Binding to this site on the small ribosomal subunit protein bS6 from Chloroflexota means dealing with mixed chemistry. Two helices and an adjoining loop present greasy side chains next to lysines, glutamates and backbone carbonyls, so a binder has to cover nonpolar surface without leaving polar groups stripped of water and unpaired.

The target sequence was: MASNSVKEGPKVEDKQLRDYELVFIVSPEVGEEALEAIVGSVKQFITDKGGVISDEERWGKRRLAYPIKRFREGNYVLTRFKMKPAWSKELEANLKIAEGILRHLLVRLDS

The starting binder, a nanobody (VHH), was: QVQLQESGGGLVQAGGSLRLSCAASGNTSSFNGMGWYRQAPGKEREFVAAINSSGRTSYADSVKGRFTISRDNAKNTVYLQMNSLKPEDTAVYYCASVFGTYWGQGTQVTVSS

Co-folded model of the target and the binder:
């Protein structure tokens, strides 16, 4: 027991799954197969970290609030999921550089 | 299948420089982007830097200004130039595809004072 105890010291991270909402916008120039691959990769990242996908919505092609590069529209995908907060920075870093993702917003929803 | 192979790790004195390479082989035409992660003993793996096929980059705050990621698309190779190294940069450095679909085996970087 004592030899297997987890030390809680300065590494004070929330280890419970928390509720998140992720909206990301995919370039209108990617094809359907590439769109599905992007969405699948995001979901797999979440589940590989022990997260659980709660819901997914495809809002389809919508006008952007302002242009990104030359695009005035994009394919909106909403994913609701549970994940440990420790992985949120890594998820954001991957979303920032993922080919074909124009913009994202990750929001933690718990009270 | 894609294989990622890191090289360039080693022992270096604080203040020194090191360049890591990550060569991708196999079906590399499907790569979206590649990056570097590191894990020090007793710590969780952390993001370091990433670059996509068009050259867009992202860096962790702890390495900004000291590390530079670059890419040679003809060689399917990504580089991490690490300057002004500190003992806290000591870790195993992993190359990985975006979202962690593929991982290398890691290369040790040890920075001594």
């Amino acid at each position: 027991m004592a030899s297997n105890s987890v030390k809680e010291g300065p590494k004070v991270e929330d280890k419970q799954l928390r509720d998140y909402e992720l909206v990301f916008i995919v370039s209108p120039e990617v094809g359907e197969e590439a769109l599905e691959a992007i969405v699948g990769s995001v979901k797999q990242f979440i589940t590989d970290k022990g997260g659980v996908i709660s819901d997914e919505e495809r809002w389809g092609k919508r006008r952007l609030a302002y242009p990104i590069k030359r695009f005035r529209e994009g394919n909106y995908v909403l994913t609701r999921f549970k994940m440990k907060p420790a992985w949120s920075k890594e998820l954001e870093a991957n979303l920032k550089i993922a080919e074909g993702i124009l913009r994202h917003l990750l929001v933690r929803l718990d009270s | 299948q894609v294989q990622l192979q890191e090289s360039g790790g080693g022992l270096v004195q604080a203040g020194g420089s090191l360049r890591l390479s990550c060569a991708a082989s196999g079906n590399t035409s499907s790569f979206n982007g590649m990056g570097w992660y590191r894990q020090a003993p007793g710590k969780e793996r952390e993001f370091v830097a990433a670059i996509n096929s068009s050259g867009r980059t992202s860096y962790a705050d702890s390495v900004k200004g000291r590390f530079t990621i670059s890419r040679d698309n003809a060689k399917n190779t990504v580089y991490l130039q690490m300057n002004s190294l500190k003992p806290e940069d000591t870790a195993v450095y992993y190359c990985a595809s975006v979202f962690g679909t593929y991982w290398g085996q890691g290369t040790q970087v040890t920075v001594s004072s």

Residues are numbered sequentially along each chain, not by an antibody scheme. All structures and binding changes here were computed predictions, and none was checked by experiment.

In the starting model, the nanobody's CDR3 placed Phe99 against the target's Ser41, Val42, Phe45, Asn94, Leu95 and Ala98, with a backbone hydrogen bond to Asn94. Its CDR2 lay over the target's Lys96, Ile97 and Glu99, while framework residues Tyr37 and Phe47 met the target's Glu90, Asn94 and Ala93. Each variant was compared with the parent sequence, meaning the best design up to that point. Substitutions always refer to the nanobody.

The first variant changed Phe99 to Leu, and the modelled interface deteriorated. No reliable pose emerged, so the new contacts could not be read. Leucine is hydrophobic but smaller than phenylalanine, and it probably could not span the surface the ring had covered between the target's two helices.

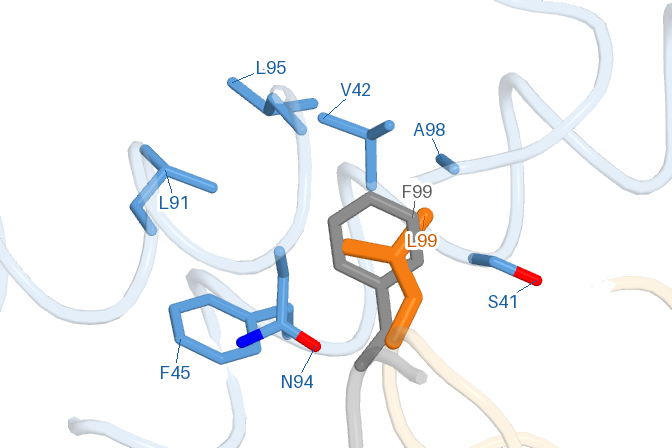
Phe99 to Leu near the target's Val42, Phe45 and Leu95, with the old side chain gray, the new one orange and target residues blue. In every panel, a dashed line is a polar contact in that particular model; some don't hold up in repeat predictions, and the text doesn't count them.

With Ser53 to Tyr and Phe99 to Tyr together, the modelled interface also deteriorated, and the binder's placement was uncertain. Ser53 in CDR2 had hydrogen bonded to the target's Glu99 through both backbone and side chain. A bulky ring there may have interfered, or the added hydroxyl at position 99 may have suited its mostly nonpolar surroundings poorly. The pair could not separate these explanations.

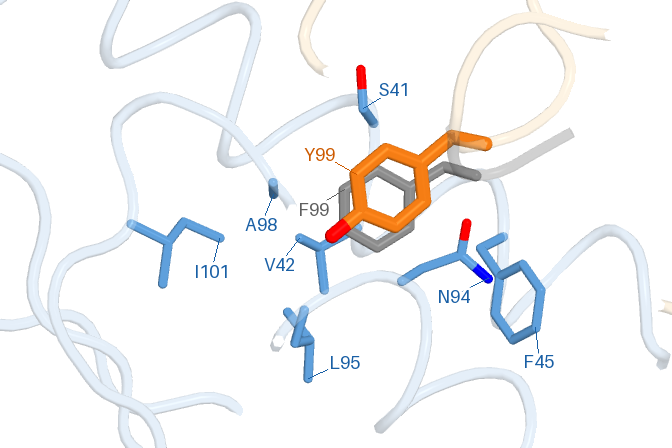
Phe99 to Tyr, with the target's Val42, Phe45, Leu95 and Ile101.

Substituting Phe99 to Ile made the modelled interface worse, again without a trustworthy pose. Isoleucine branches close to the backbone and has no flat face to offer the target's Phe45 and Leu95. Taken with leucine, it suggested that size and shape mattered here as well as hydrophobicity.

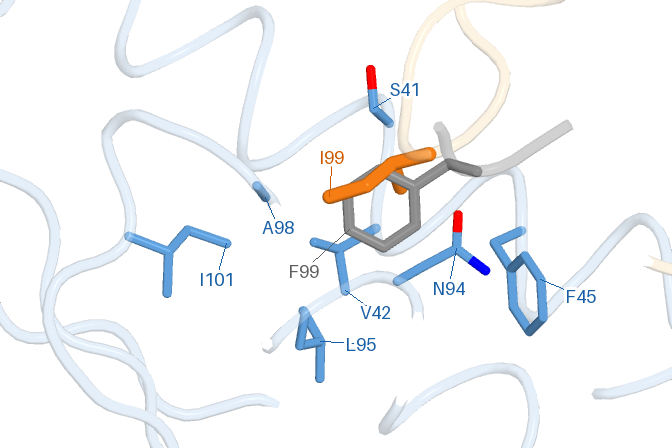
Phe99 to Ile among the target's Ser41, Val42, Phe45 and Leu95.

Val98 to Asn combined with Phe99 to Glu caused a large deterioration of the modelled interface. Val98 had rested against the target's Asn94, Ile97 and Ala98, so two adjacent hydrophobic contributors from CDR3 became polar at once. The model found no convincing pose. Burying an amide and a carboxylate on this surface would probably be costly, though the share of each was unknown.

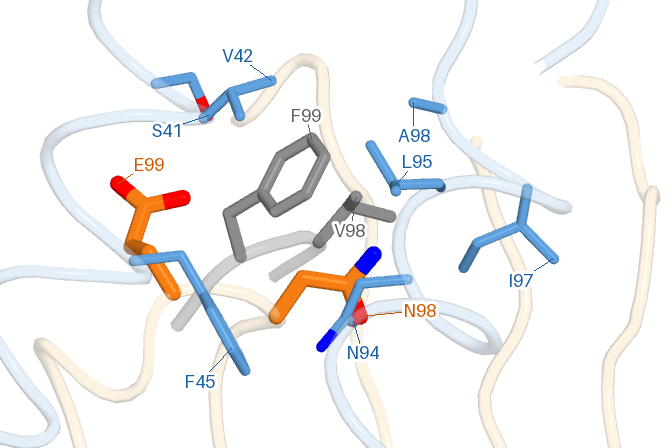
Val98 to Asn and Phe99 to Glu beside the target's Phe45, Asn94, Leu95 and Ile97.

A variant carried Ala50 to Asp and Arg56 to Asn, both in CDR2, and its modelled interface deteriorated. In the parent sequence, Ala50 had packed against the target's Ile97 and Arg56 had hydrogen bonded to the backbone of the target's Lys96. With no dependable pose to inspect, either a charge pressed against isoleucine or the loss of arginine's reach could have been responsible.

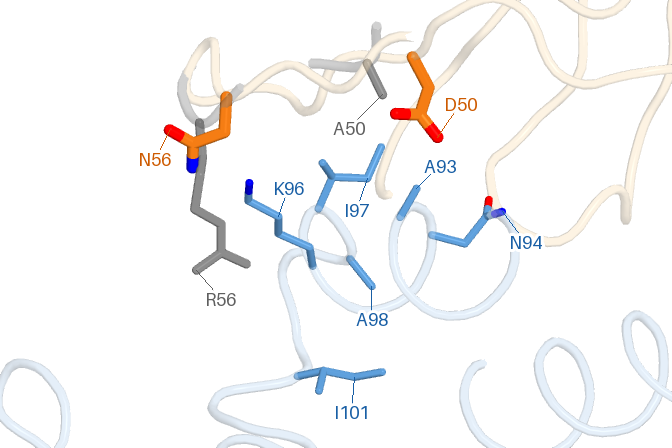
Ala50 to Asp and Arg56 to Asn, with the target's Ala93, Lys96, Ile97 and Ile101.

When Phe99 was changed to Gln alone, the modelled interface deteriorated sharply and the binder had no well-defined position. Glutamine is uncharged, so polarity in place of the ring was apparently enough to do harm. Its amide would find few partners around the target's Val42, Phe45 and Leu95, which may explain why it fared worse than leucine or isoleucine.

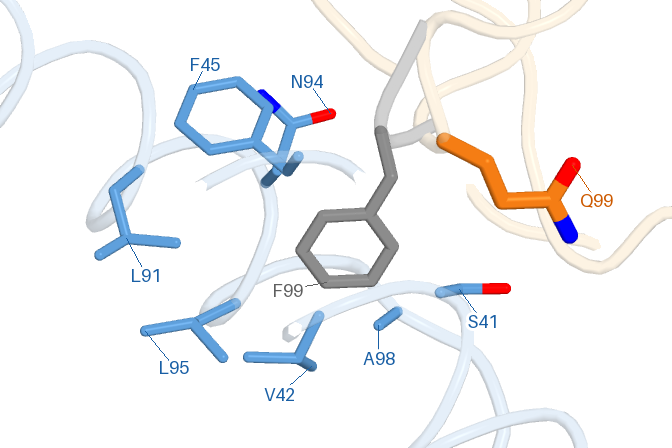
Phe99 to Gln, laid onto the earlier design's pose, with the target's Val42, Phe45 and Leu95.

Ser58 to Asp, in CDR2, led to a poorer modelled interface. The serine had only grazed the target's Ile97, and the variant gave no reliable pose, so the contacts explained little. One possibility is that a carboxylate was hard to keep hydrated so near that hydrophobic side chain.

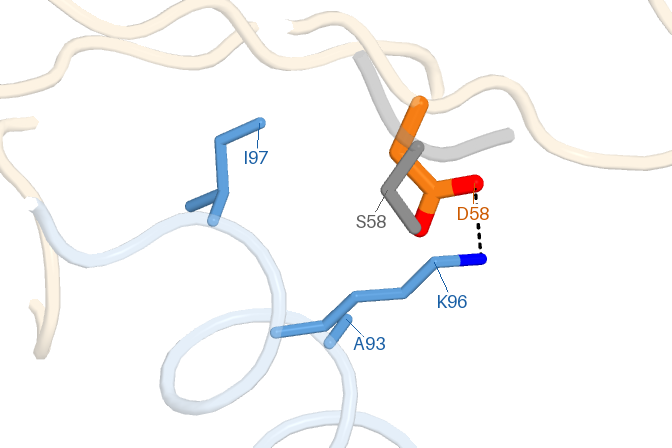
Ser58 to Asp near the target's Ala93, Lys96 and Ile97.

Changing Ala50 to Gly improved the modelled interface greatly. Alanine had packed on the target's Ile97, whereas glycine hardly reached it. The surrounding CDR2 contacts shifted too: the backbone of Thr57 gained a hydrogen bond to the target's Lys96, while Asn52 and Arg56 lost their bonds to the target's backbone at Ile97 and Lys96, respectively. That exchange did not obviously account for so large a gain. Removing the methyl group may have given Ile97 room and let the loop settle differently. This variant became the parent sequence.

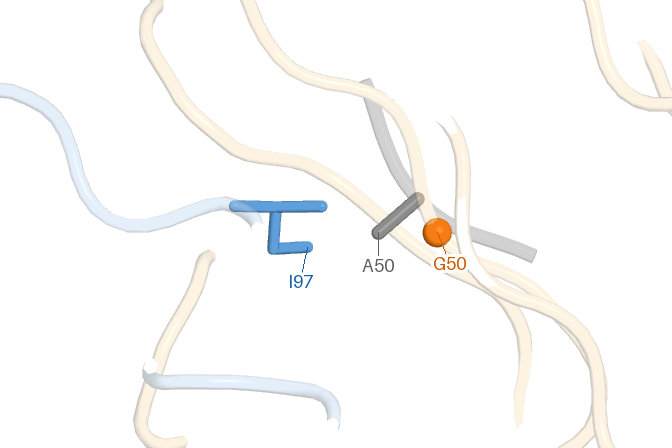
Ala50 to Gly next to the target's Ile97.

On that background, Ser53 to Arg left the modelled interface essentially unchanged. The backbone hydrogen bond to the target's Glu99 survived, the side-chain bond disappeared, and the arginine formed no salt bridge in its place. The serine hydroxyl therefore seemed dispensable, and the substitution was not kept.

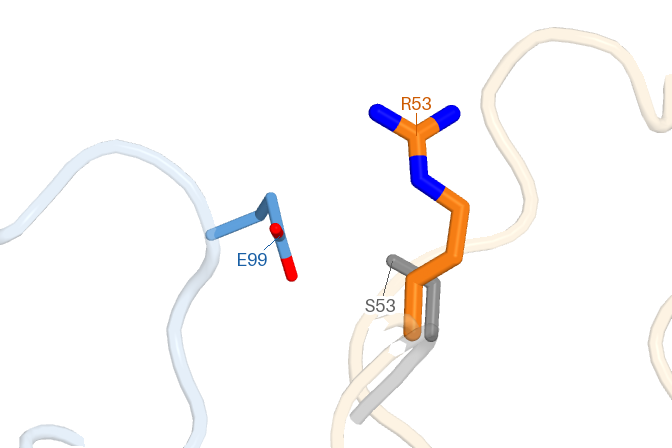
Ser53 to Arg beside the target's Glu99.

Gly33 to Leu, in CDR1, produced a severe deterioration of the modelled interface, with no credible pose. The glycine had sat just within reach of the target's Ile97 and Glu99. A residue with no side chain can look unimportant in a contact map, yet leucine probably had nowhere to go here, or could not adopt the same backbone conformation.

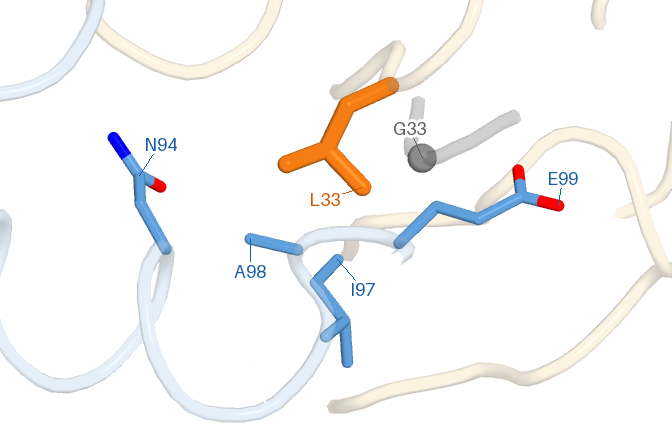
Gly33 to Leu, with the target's Asn94, Ile97, Ala98 and Glu99.

One position earlier, Asn32 to Tyr made no appreciable difference to the modelled interface. Tyrosine lay against the target's Glu99 just as asparagine had, and Arg56 regained its hydrogen bond to the backbone of the target's Lys96. The ring was accommodated but found no new partner, and the parent sequence stayed as it was.

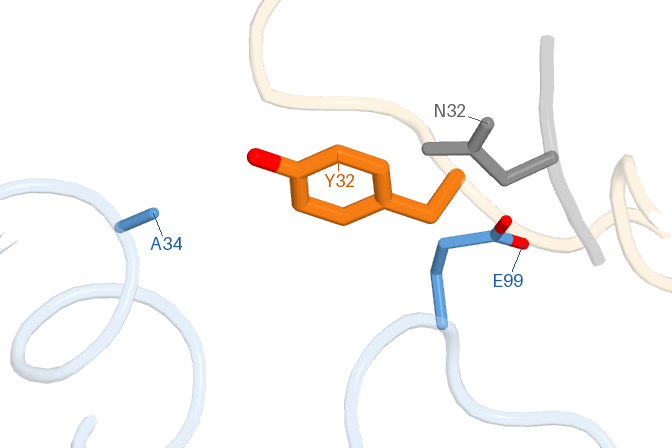
Asn32 to Tyr near the target's Ala34 and Glu99.

The modelled interface improved with Asn32 to Leu. Where asparagine had only rested on the target's Glu99, leucine packed against Ile38 and Ala98 and made a backbone-to-backbone hydrogen bond with Glu99. The binder's Asn52 recovered its bond to the backbone of Ile97 and also packed and hydrogen bonded with Glu99. In exchange, the binder lost the backbone bonds from Ser53 to Glu99 and from Thr57 to Lys96, along with the packing of Arg56 on Lys96. A branched aliphatic side chain seemed to fit a nonpolar patch that neither asparagine nor tyrosine had used. Leu32 joined Gly50 in the parent sequence.

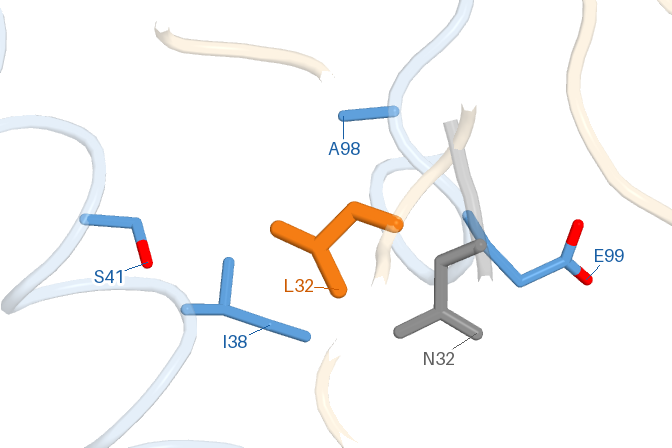
Asn32 to Leu, with the old binder laid onto the new pose, beside the target's Ile38, Ser41, Ala98 and Glu99.

Gly50 to Ala was then paired with Phe99 to Tyr, and the modelled interface deteriorated greatly. No firm pose was obtained. The variant restored a methyl group beside the target's Ile97 and added a hydroxyl to the ring that had lain between the helices. Since alanine had already done much worse than glycine at position 50, the loss could not be assigned to tyrosine alone.

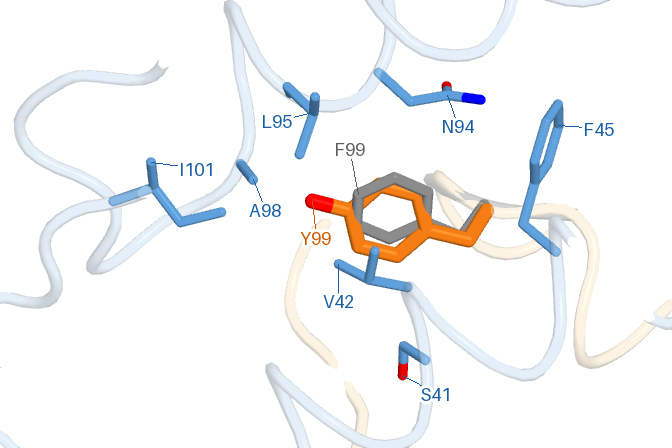
Phe99 to Tyr, with the target's Ser41, Val42, Phe45, Leu95 and Ile101.

Met34 to Val in CDR1, together with Val98 to Leu in CDR3, gave a worse modelled interface. Leu98 met the same target residues as valine had, namely Asn94, Ile97 and Ala98, while position 34 lost its faint contact with Ile97. The binder's Ser58 gained packing on Ile97, but Asn52 stopped packing on the target's Glu99 and Arg56 lost a hydrogen bond to the backbone of the target's Ile101. Position 34 usually points into a nanobody's core, so either altered core packing or extra bulk at 98 might have nudged the loops.

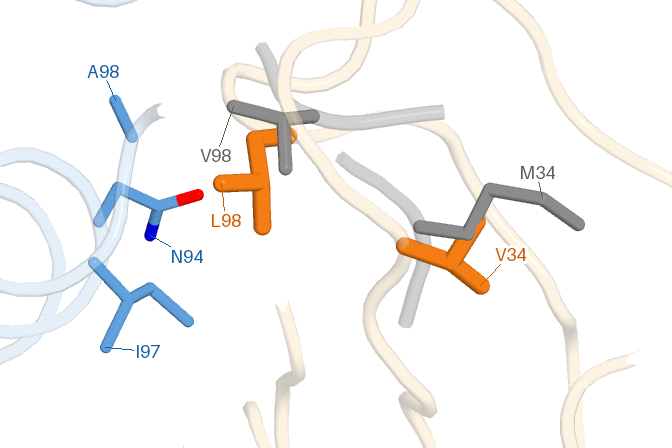
Met34 to Val and Val98 to Leu, with the target's Asn94, Ile97 and Ala98.

Phe31 to Met in CDR1 and Ile51 to Asn in CDR2 together improved the modelled interface. The contacts did not explain why. Position 31 had no steady contact with the target before or after, and position 51 merely brushed the target's Ile97 in both cases. An indirect effect on loop shape was possible, but neither substitution could be credited individually. Both were carried into the parent sequence.

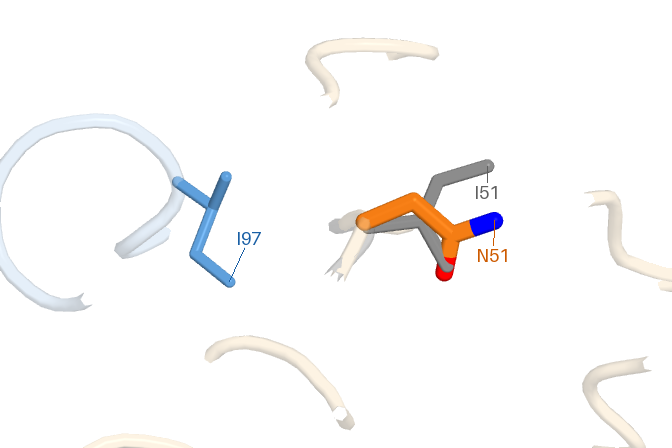
Ile51 to Asn near the target's Ile97.

With Ser54 to Lys in CDR2, the modelled interface held steady. Serine had hydrogen bonded to the target's Glu99 through its backbone and side chain, whereas lysine packed against it and formed a salt bridge. The binder's Asn52 also lost its hydrogen bond to Glu99. The new ion pair apparently did no more than replace the bonds it displaced, so serine was retained.

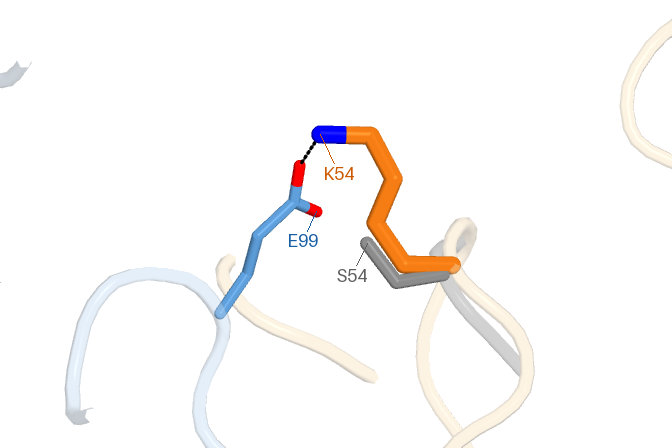
Ser54 to Lys beside the target's Glu99.

Ser53 to Pro likewise left the modelled interface about level. A hydrogen bond to the target's Glu99 gave way to simple packing, and a close approach between the binder's Arg45 and the target's Lys49, both positive, disappeared. As with arginine, the position seemed able to do without its hydroxyl. Proline was not carried forward.

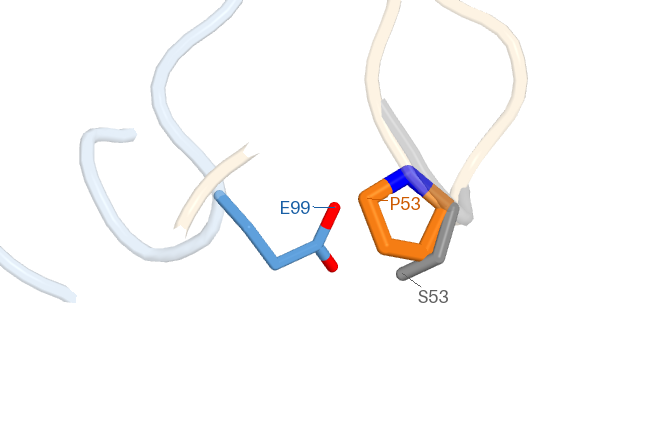
Ser53 to Pro next to the target's Glu99.

Combining Ser53 to Arg with Phe99 to Tyr made the modelled interface much worse. Arg53 contacted the target's Glu99 through a backbone hydrogen bond instead of serine's side-chain bond. Tyr99 kept its backbone bond to the target's Asn94 and much of the packing, but lost the contacts phenylalanine had made with Leu95 and Ile101. The binder's Leu32 left the target's Ile38 and picked up Glu99, and Arg56 gained packing on Lys96. Arg53 alone had been neutral in an earlier parent sequence, which made tyrosine the likelier cause, though it was never tested alone. Its hydroxyl may have kept the ring from seating fully.

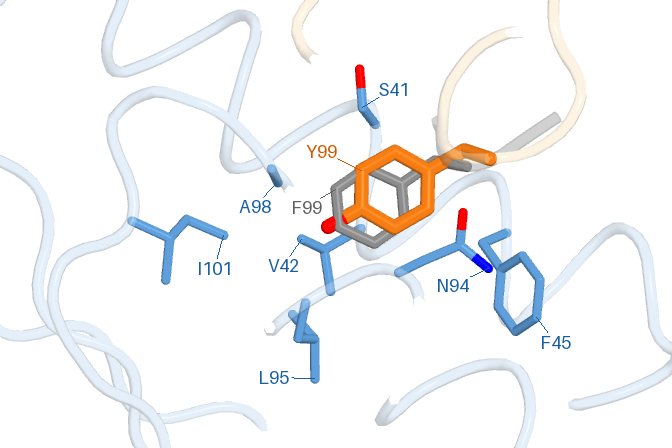
Phe99 to Tyr amid the target's Val42, Phe45, Asn94, Leu95 and Ile101.

Ser58 to Asn neither improved nor worsened the modelled interface noticeably, and it was not kept. Serine had lightly touched the target's Ala93, Lys96 and Ile97, while asparagine packed on Lys96. Since the similarly sized aspartate had been harmful, charge looked a more likely problem than bulk at this position, although the two were tested in different parent sequences.

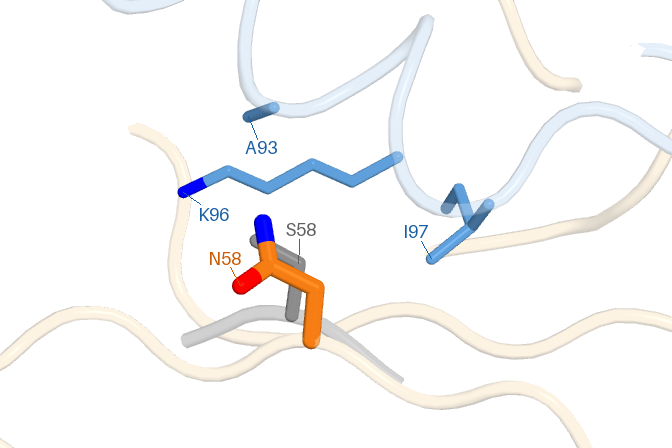
Ser58 to Asn, with the target's Ala93, Lys96 and Ile97.

The best design overall carried Phe31 to Met, Asn32 to Leu, Ala50 to Gly and Ile51 to Asn. Its modelled interface was far better than the starting one and was predicted with confidence.

Its sequence was: QVQLQESGGGLVQAGGSLRLSCAASGNTSSMLGMGWYRQAPGKEREFVAGNNSSGRTSYADSVKGRFTISRDNAKNTVYLQMNSLKPEDTAVYYCASVFGTYWGQGTQVTVSS

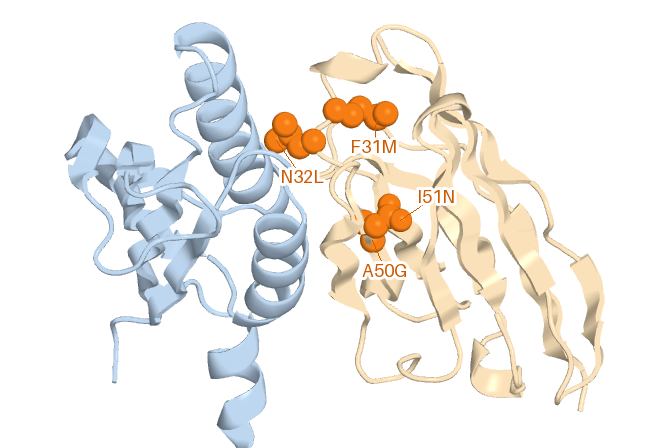
The whole final complex, with the target pale blue, the binder pale orange and side chains that differ from the start shown as orange spheres.

For this target, the predictions favored a hydrophobic center with space left around the target's Ile97. Phenylalanine at binder position 99 filled the patch around the target's Val42, Phe45, Leu95 and Ile101, with Val98 alongside and Leu32 extending the coverage to the target's Ile38. Glycine was preferred at binder positions 33 and 50. Around that center, the binder's Asn52, Ser53 and Ser54 hydrogen bonded to the target's Glu99, Arg56 reached the target's backbone, and framework Tyr37, Arg45 and Phe47 engaged the target's Glu90, Asn94 and Ala93. Met31 and Asn51 were favored as a pair, for unclear reasons.

Positions 53 and 54 tolerated other side chains, but adding positive charge near the target's Glu99 brought no predicted gain. The predictions argued against aliphatic or polar replacements for Phe99, and probably tyrosine too, as well as added bulk at 33 or 50 and a negative charge at 58.